The target is a histidine kinase/HSP90-like ATPase domain-containing protein from Bacillota, possibly one domain of a longer chain. Domains of this family are best known for binding ATP.

Target sequence: MNREKFNFIVPAKAENLSMVRLTTSAIASKSNFSIEKIEDLKLCISEICNIIIKSESSEVFNIEYFLESEEIEVSIVGLEKPKQELEDIEMSKMILKALIEDVTFSKDHIKIRLIV

The binder is a 72-residue minibinder, in which two helices supply the contacts.

Starting binder sequence: PTDEEMVAIIIAKLRLLDNFSRAVIEEIERLEREGGRRDRREARKLRKKLKAIRELMKLFERMLEAHLARIA

Computed backbone of the complex, before any changes:
Amino acid sequence: MNREKFNFIVPAKAENLSMVRLTTSAIASKSNFSIEKIEDLKLCISEICNIIIKSESSEVFNIEYFLESEEIEVSIVGLEKPKQELEDIEMSKMILKALIEDVTFSKDHIKIRLIV
Amino acid sequence: PTDEEMVAIIIAKLRLLDNFSRAVIEEIERLEREGGRRDRREARKLRKKLKAIRELMKLFERMLEAHLARIA
Repeated sequence: MNREKFNFIVPAKAENLSMVRLTTSAIASKSNFSIEKIEDLKLCISEICNIIIKSESSEVFNIEYFLESEEIEVSIVGLEKPKQELEDIEMSKMILKALIEDVTFSKDHIKIRLIV
Repeated sequence: PTDEEMVAIIIAKLRLLDNFSRAVIEEIERLEREGGRRDRREARKLRKKLKAIRELMKLFERMLEAHLARIA
């Protein structure tokens, strides 16, 4: 019925990626998403986190989840301008665009939206 | 990153894409085997996604070969 908001903040380190994936799975499981779509979301979030680590655009993964019964929107926020343009980062962006139809790369955030 | 580091990175991304493509293929087969009209429409969407994944894997393979050539 109403849109639920969840905030999750952890240091932007590779060792915290499993915690990010578990949290994402737990939140997404509250809605009617298929297992396949939840796995897609987890992969996308992992690639976004890798972009943040490699570009050094934040010291934290600052993640906002907005959840409805038929939709989840995930925004990774508080990003600063990337310090480098790396081949690896561009590859990760290409992966994201192939995995998720609705992804937005903005100056200070990356947003994805998944519909059941 | 060095060419050797890029090779390892690209291989890991190719493994990710391969695993994802296999999962997509399995879902397509499930939908087409027992699905109705909506399931066939969903399967068509997944086939477009699969095509995009495969094209991306081909690009990454070319990038991998370029880095390997610089190592040799």

Every structure, contact and outcome described here was computed by a model; none was measured in a laboratory.

The site lies mainly on two target helices. One offers Glu36, Lys37, Asp40, Leu43, Glu47 and Lys54; the other offers Glu87, Asp88, Met91, Ser92, Met94, Ile95, Ala98 and Leu99, with Leu86 in the loop just before it. It is therefore a greasy strip bordered by mostly acidic side chains. In the starting model, the binder's Leu17, Leu56 and Phe60 covered Ile95, while its Lys13 and Lys49 paired with target acids. Each variant below was compared with the baseline, meaning the best design so far.

### Variant 1: E42H

This replacement put histidine at position 42 on the binder's second helix, where Glu42 only grazed the target's Lys37. Predicted affinity was essentially unchanged, and the baseline stayed as it was. His42 made no lasting contact with the target. Since the glutamate had contributed so little, there was probably little to lose.

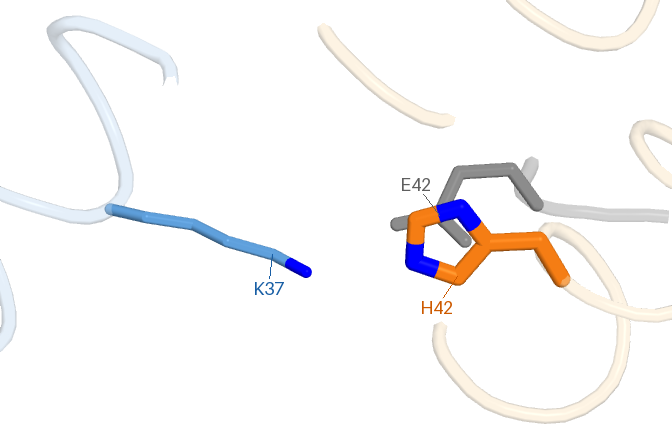
E42H near the target's Lys37, with the old side chain in gray, the new one in orange and the target residue in blue. Each close-up shows one of several predicted models, with close polar atoms joined by dashes; the text follows the consensus of the predictions, so the two can differ.

### Variant 2: L17H

Leu17, on the binder's first helix, lay against the target's Ile95. Histidine took its place. Predicted affinity fell sharply, and the baseline was kept. The model did not settle on a trustworthy placement for this variant, so its new contacts cannot be read. A likely reason for the drop is that histidine is more polar than leucine and suits a greasy neighbor poorly.

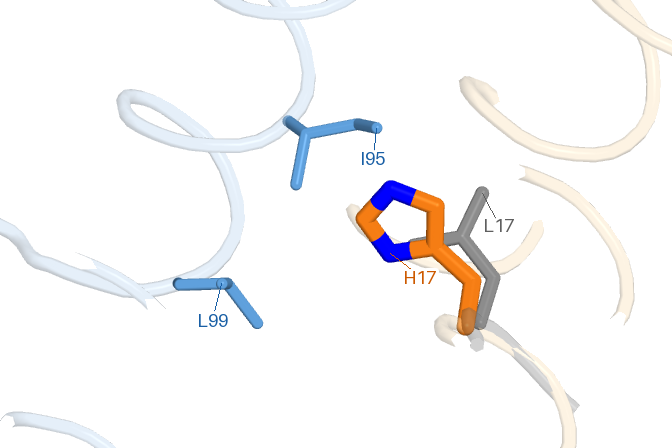
L17H laid onto the earlier design's pose, with the target's Ile95 and Leu99.

### Variant 3: V24R

Val24, further along the first helix, had no lasting contact with the target. The replacement was arginine, long and positively charged. The variant ranked higher than the baseline and became the new one, so Arg24 was carried forward. In the model, Arg24 formed a salt bridge with the target's Asp40, hydrogen-bonded to the backbone of Glu36 and lay against that residue. Opposite charge probably explains the gain: a neutral side chain gave way to a positive one beside two acids.

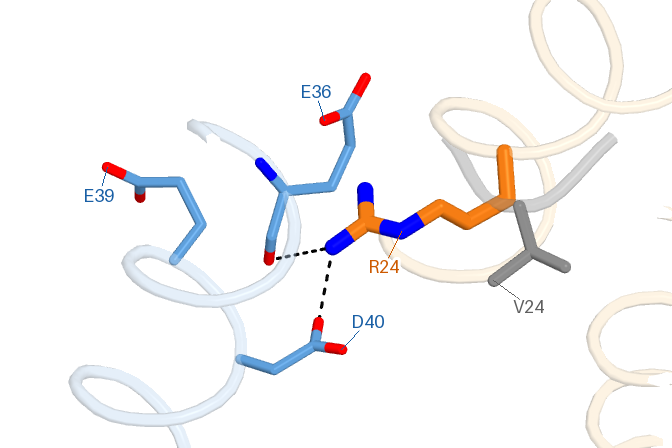
V24R beside the target's Glu36, Glu39 and Asp40.

### Variant 4: F60I

Phe60, on the second helix, rested against the target's Met91, Met94 and Ile95. Isoleucine is also greasy, but smaller and not aromatic. This variant ranked lower, leaving the baseline in place. Ile60 still touched Met91 and Ile95 but no longer reached Met94. Elsewhere, the binder's Lys13 lost its salt bridge with Asp88 and its hydrogen bond to Ser92, and Lys49 lost its salt bridge with Asp40. The smaller side chain probably covered less of the greasy surface.

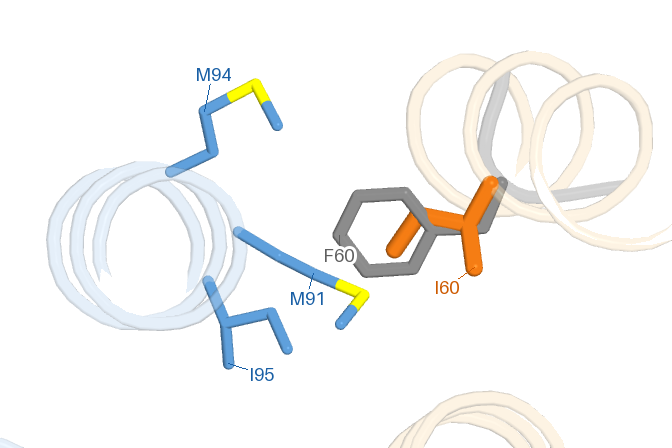
F60I at the target's Met91, Met94 and Ile95.

### Variant 5: F60Y

The same phenylalanine, with the same three neighbors, was next exchanged for tyrosine, which keeps the ring and adds a hydroxyl group. Predicted affinity dropped a long way, and the baseline stood. Yet Tyr60 kept all three packing contacts and gained a hydrogen bond to the backbone of Met91. The contacts alone do not account for so large a fall; one possibility is the cost of placing a polar group in greasy surroundings.

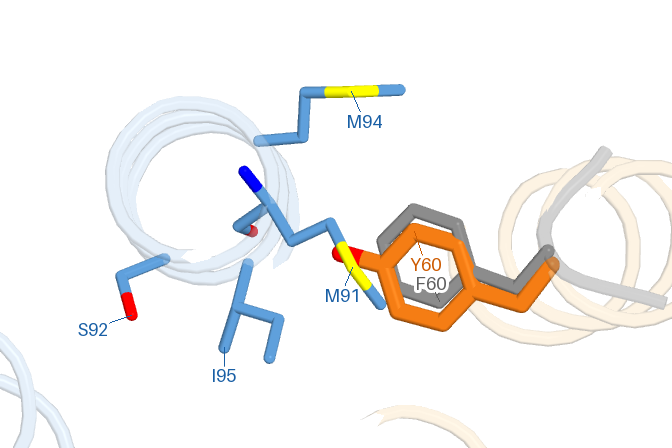
F60Y with the target's Met91, Ser92, Met94 and Ile95.

### Variant 6: F60N

Here Phe60, still packed against Met91, Met94 and Ile95, gave way to asparagine, which is small and polar. The variant ranked far below the baseline, which was retained. Asn60 had no lasting contact with the target, and the whole binder sat differently. Losing a large greasy side chain probably weakened the original arrangement, though the altered pose prevents a clean residue-by-residue comparison.

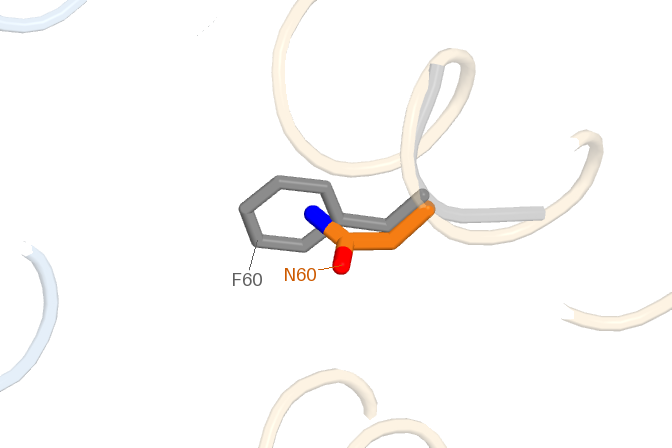
F60N, with the old binder laid onto the new pose; no target residue is close enough to be drawn.

### Variant 7: L16F

Leu16, on the first helix, packed against the target's Leu43. Phenylalanine offered a larger greasy surface. The ranking barely moved, and the baseline did not change. Phe16 reached Leu43, Ile95 and Leu99, while the binder's Glu27 lost its packing against Glu36. The added greasy contact may have been offset by changes elsewhere, but the contacts do not settle the point.

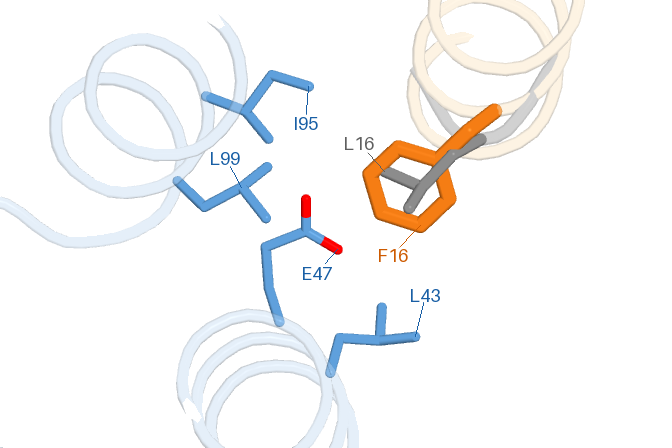
L16F near the target's Leu43, Glu47, Ile95 and Leu99.

### Variant 8: K13H

Lys13, on the first helix, did several jobs. It formed salt bridges with the target's Glu47 and Asp88, hydrogen-bonded to Ser92 and lay along Met91 and Ile95, despite the like charge of nearby Lys54. With histidine there instead, predicted affinity declined, and the baseline held. His13 kept the packing and a hydrogen bond to Asp88, but neither salt bridge. Histidine is shorter and less reliably charged than lysine, which probably made it a weaker partner for the two acids.

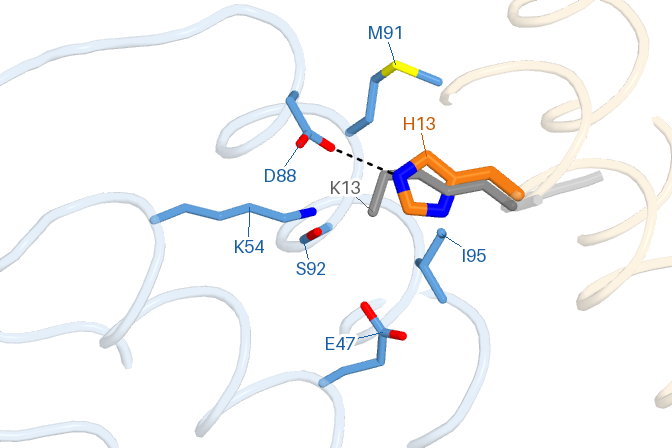
K13H among the target's Glu47, Lys54, Asp88, Met91, Ser92 and Ile95.

### Variant 9: L17F

Position 17 was revisited, with phenylalanine replacing the leucine that packed on the target's Ile95. The result was a steep predicted loss, so Leu17 remained in the baseline. Phe17 still packed on Ile95, although the binder's Lys13 lost its hydrogen bond to Ser92. That visible change seems too small to explain the whole drop. The larger ring may simply fit less well in a space that suited leucine.

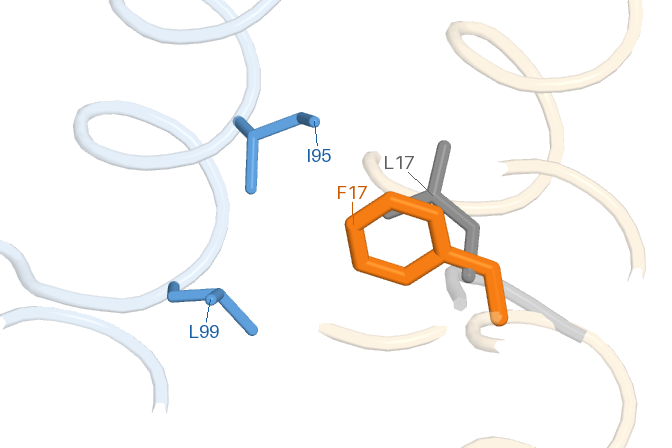
L17F with the target's Ile95 and Leu99.

### Variant 10: K13Q

Lys13, with its salt bridges to Glu47 and Asp88, was next changed to glutamine, which is polar but uncharged. The variant came out lower in the ranking, and the baseline was unchanged. Gln13 hydrogen-bonded to Glu47 and still packed on Met91 and Ile95, but the salt bridges and the Ser92 hydrogen bond were gone. Loss of the positive charge is the likeliest reason.

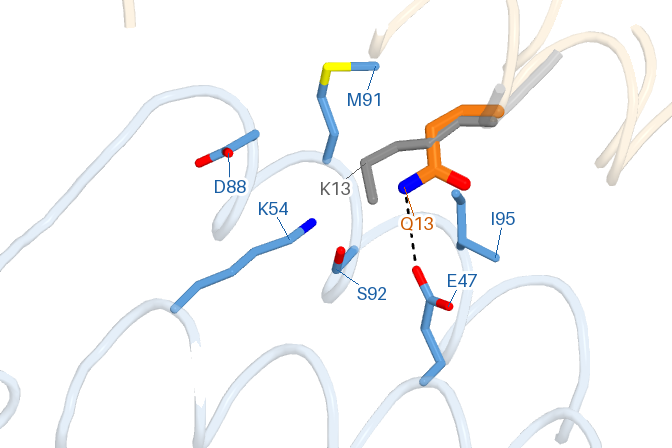
K13Q among the target's Glu47, Lys54, Asp88, Met91, Ser92 and Ile95.

### Variant 11: L59V

Leu59, on the second helix, packed against the target's Met94. Valine is a slightly shorter greasy residue. Predicted affinity held about level, and the baseline was kept. Val59 only just reached Met94, which suggests that this one contact at the site added little.

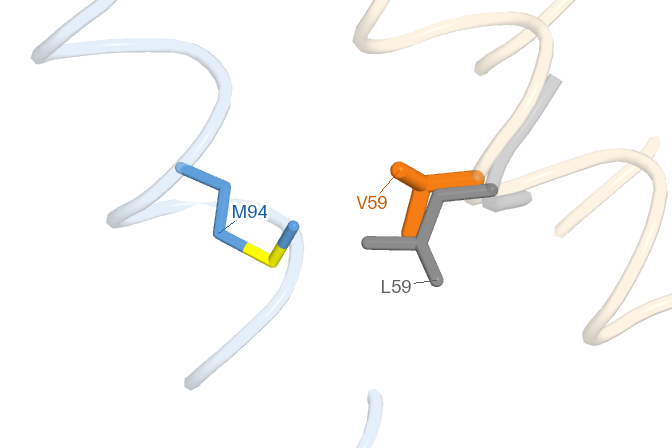
L59V beside the target's Met94.

### Variant 12: K13E

This replacement reversed the charge at position 13, exchanging the lysine that paired with Glu47 and Asp88 for glutamate. Predicted affinity plunged, and the baseline stayed put. The binder shifted on the target, and Glu13 instead formed a salt bridge with the target's Arg21. Contacts from the binder's Met6, Ile9 and Ile10 to Glu87, Asp88 and Met91 disappeared. Repulsion between the new negative charge and the site's acids probably disfavored the original pose.

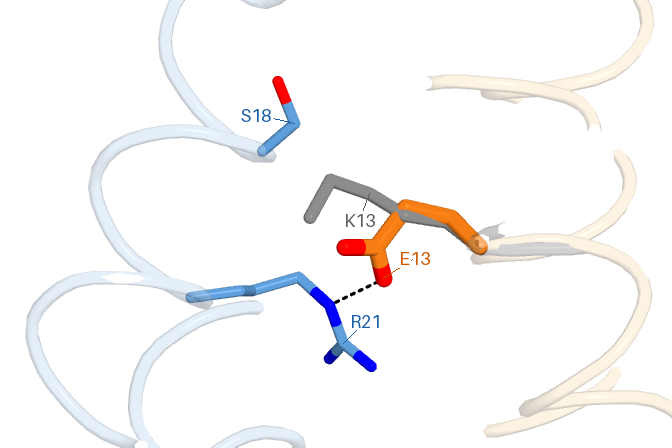
K13E, with the old binder laid onto the new pose, near the target's Ser18 and Arg21.

### Variant 13: F20N

Phe20, on the first helix, packed on the target's Asp40 and Leu99. Asparagine is smaller and polar. The variant was predicted to bind better than the baseline and replaced it, so Asn20 joined Arg24 in the design. Asn20 hydrogen-bonded to Asp40 and packed on Leu43. Arg24 gained a salt bridge with Glu36, and the binder's Ile53 now packed on Leu99; Glu27 moved out of contact with like-charged Glu36, and Phe60 lost Met94. A polar side chain probably suits Asp40 better than a greasy ring does, though the surrounding changes may also have helped.

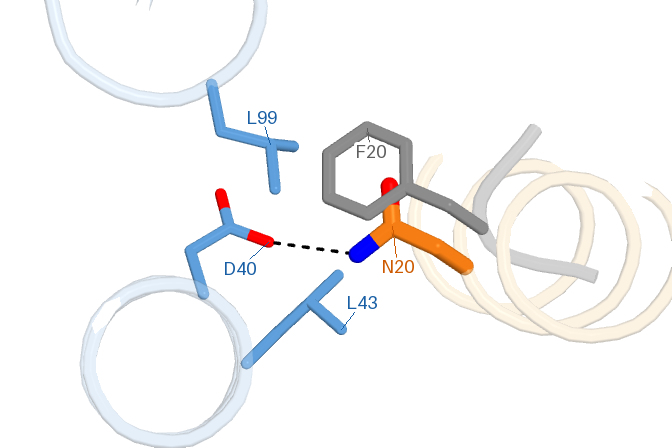
F20N beside the target's Asp40, Leu43 and Leu99.

### Variant 14: M63K

Met63, on the second helix, packed on the target's Glu87 and Met91. Lysine added a positive charge. The ranking was nearly identical, so Met63 stayed. Lys63 formed a salt bridge with Glu87 and kept its packing on Met91. The modelled salt bridge brought no clear benefit, perhaps because methionine already used this spot well.

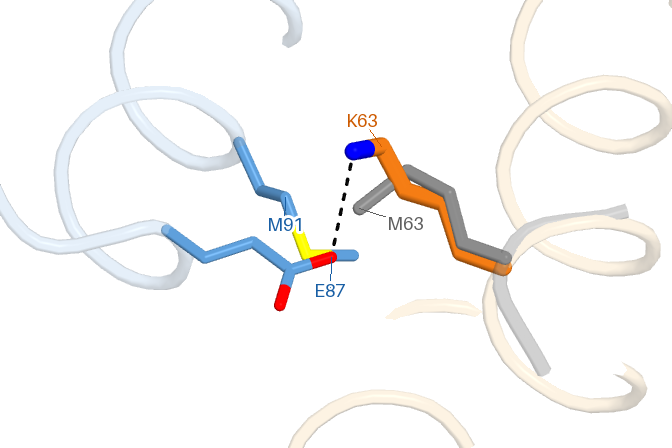
M63K near the target's Glu87 and Met91.

### Variant 15: P1N

Pro1, in the loop at the start of the binder, lightly brushed the target's Leu86. With asparagine there, predicted affinity was much the same, and the baseline was left alone. Asn1 hydrogen-bonded to Lys54 and Asp88, and Glu27 again packed on Glu36, but Lys13 lost its salt bridge with Asp88. These gains and losses may roughly have cancelled.

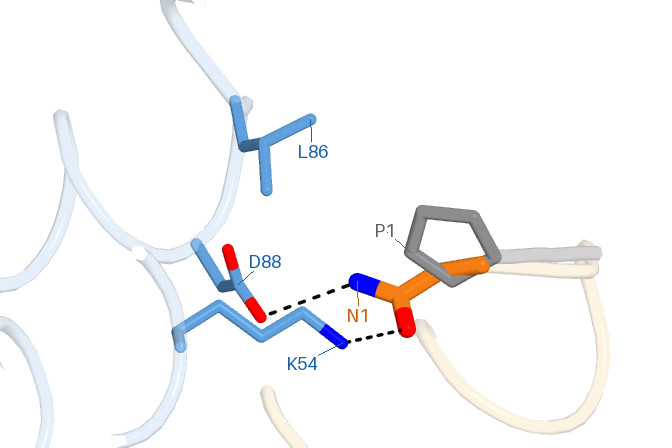
P1N with the target's Lys54, Leu86 and Asp88.

### Variant 16: L16M

In the current baseline, Leu16 made only slight contact with the target's Leu43 and Glu47. Methionine, longer and more flexible, replaced it. The prediction showed no meaningful change, and Leu16 was kept. Met16 packed on Leu43 and Ile95, so the extra greasy contact had no visible payoff, for reasons the contacts do not reveal.

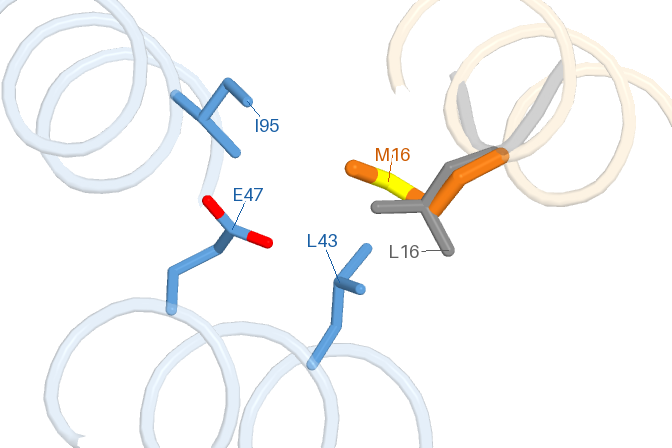
L16M near the target's Leu43, Glu47 and Ile95.

### The final design

The best design was the starting binder with F20N/V24R, and it was predicted to bind far better than the start. Its modelled interface was confident.

Final binder sequence: PTDEEMVAIIIAKLRLLDNNSRARIEEIERLEREGGRRDRREARKLRKKLKAIRELMKLFERMLEAHLARIA

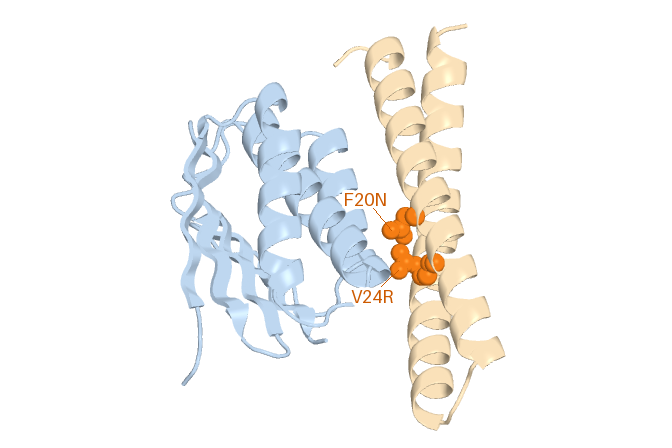
The whole final complex, with the target in pale blue, the binder in pale orange and the side chains that differ from the start as orange spheres.

### What this target wants from a binder

The predictions favor a greasy core with positive charge around it. At position 60, they favor phenylalanine: smaller isoleucine ranked lower, and polar tyrosine and asparagine much lower. Position 17 favors leucine, with both histidine and phenylalanine costing a great deal, so greasiness alone is not enough there.

Position 13 favors lysine, which can pair with Glu47 and Asp88. Neutral glutamine and the weaker base histidine both ranked lower, and glutamate is the choice to avoid most. Position 24 favors arginine over valine, close to Glu36 and Asp40. At position 20, asparagine was preferred to phenylalanine, probably for its polar contact with Asp40, though neighboring contacts shifted too.

Positions 1, 16, 42, 59 and 63 tolerated the replacements tried, so new contacts there should not be assumed to help. Met6, Ile9, Ile10, Lys49 and Leu56 also touch the target in the final model, but they were never varied, and their importance remains open.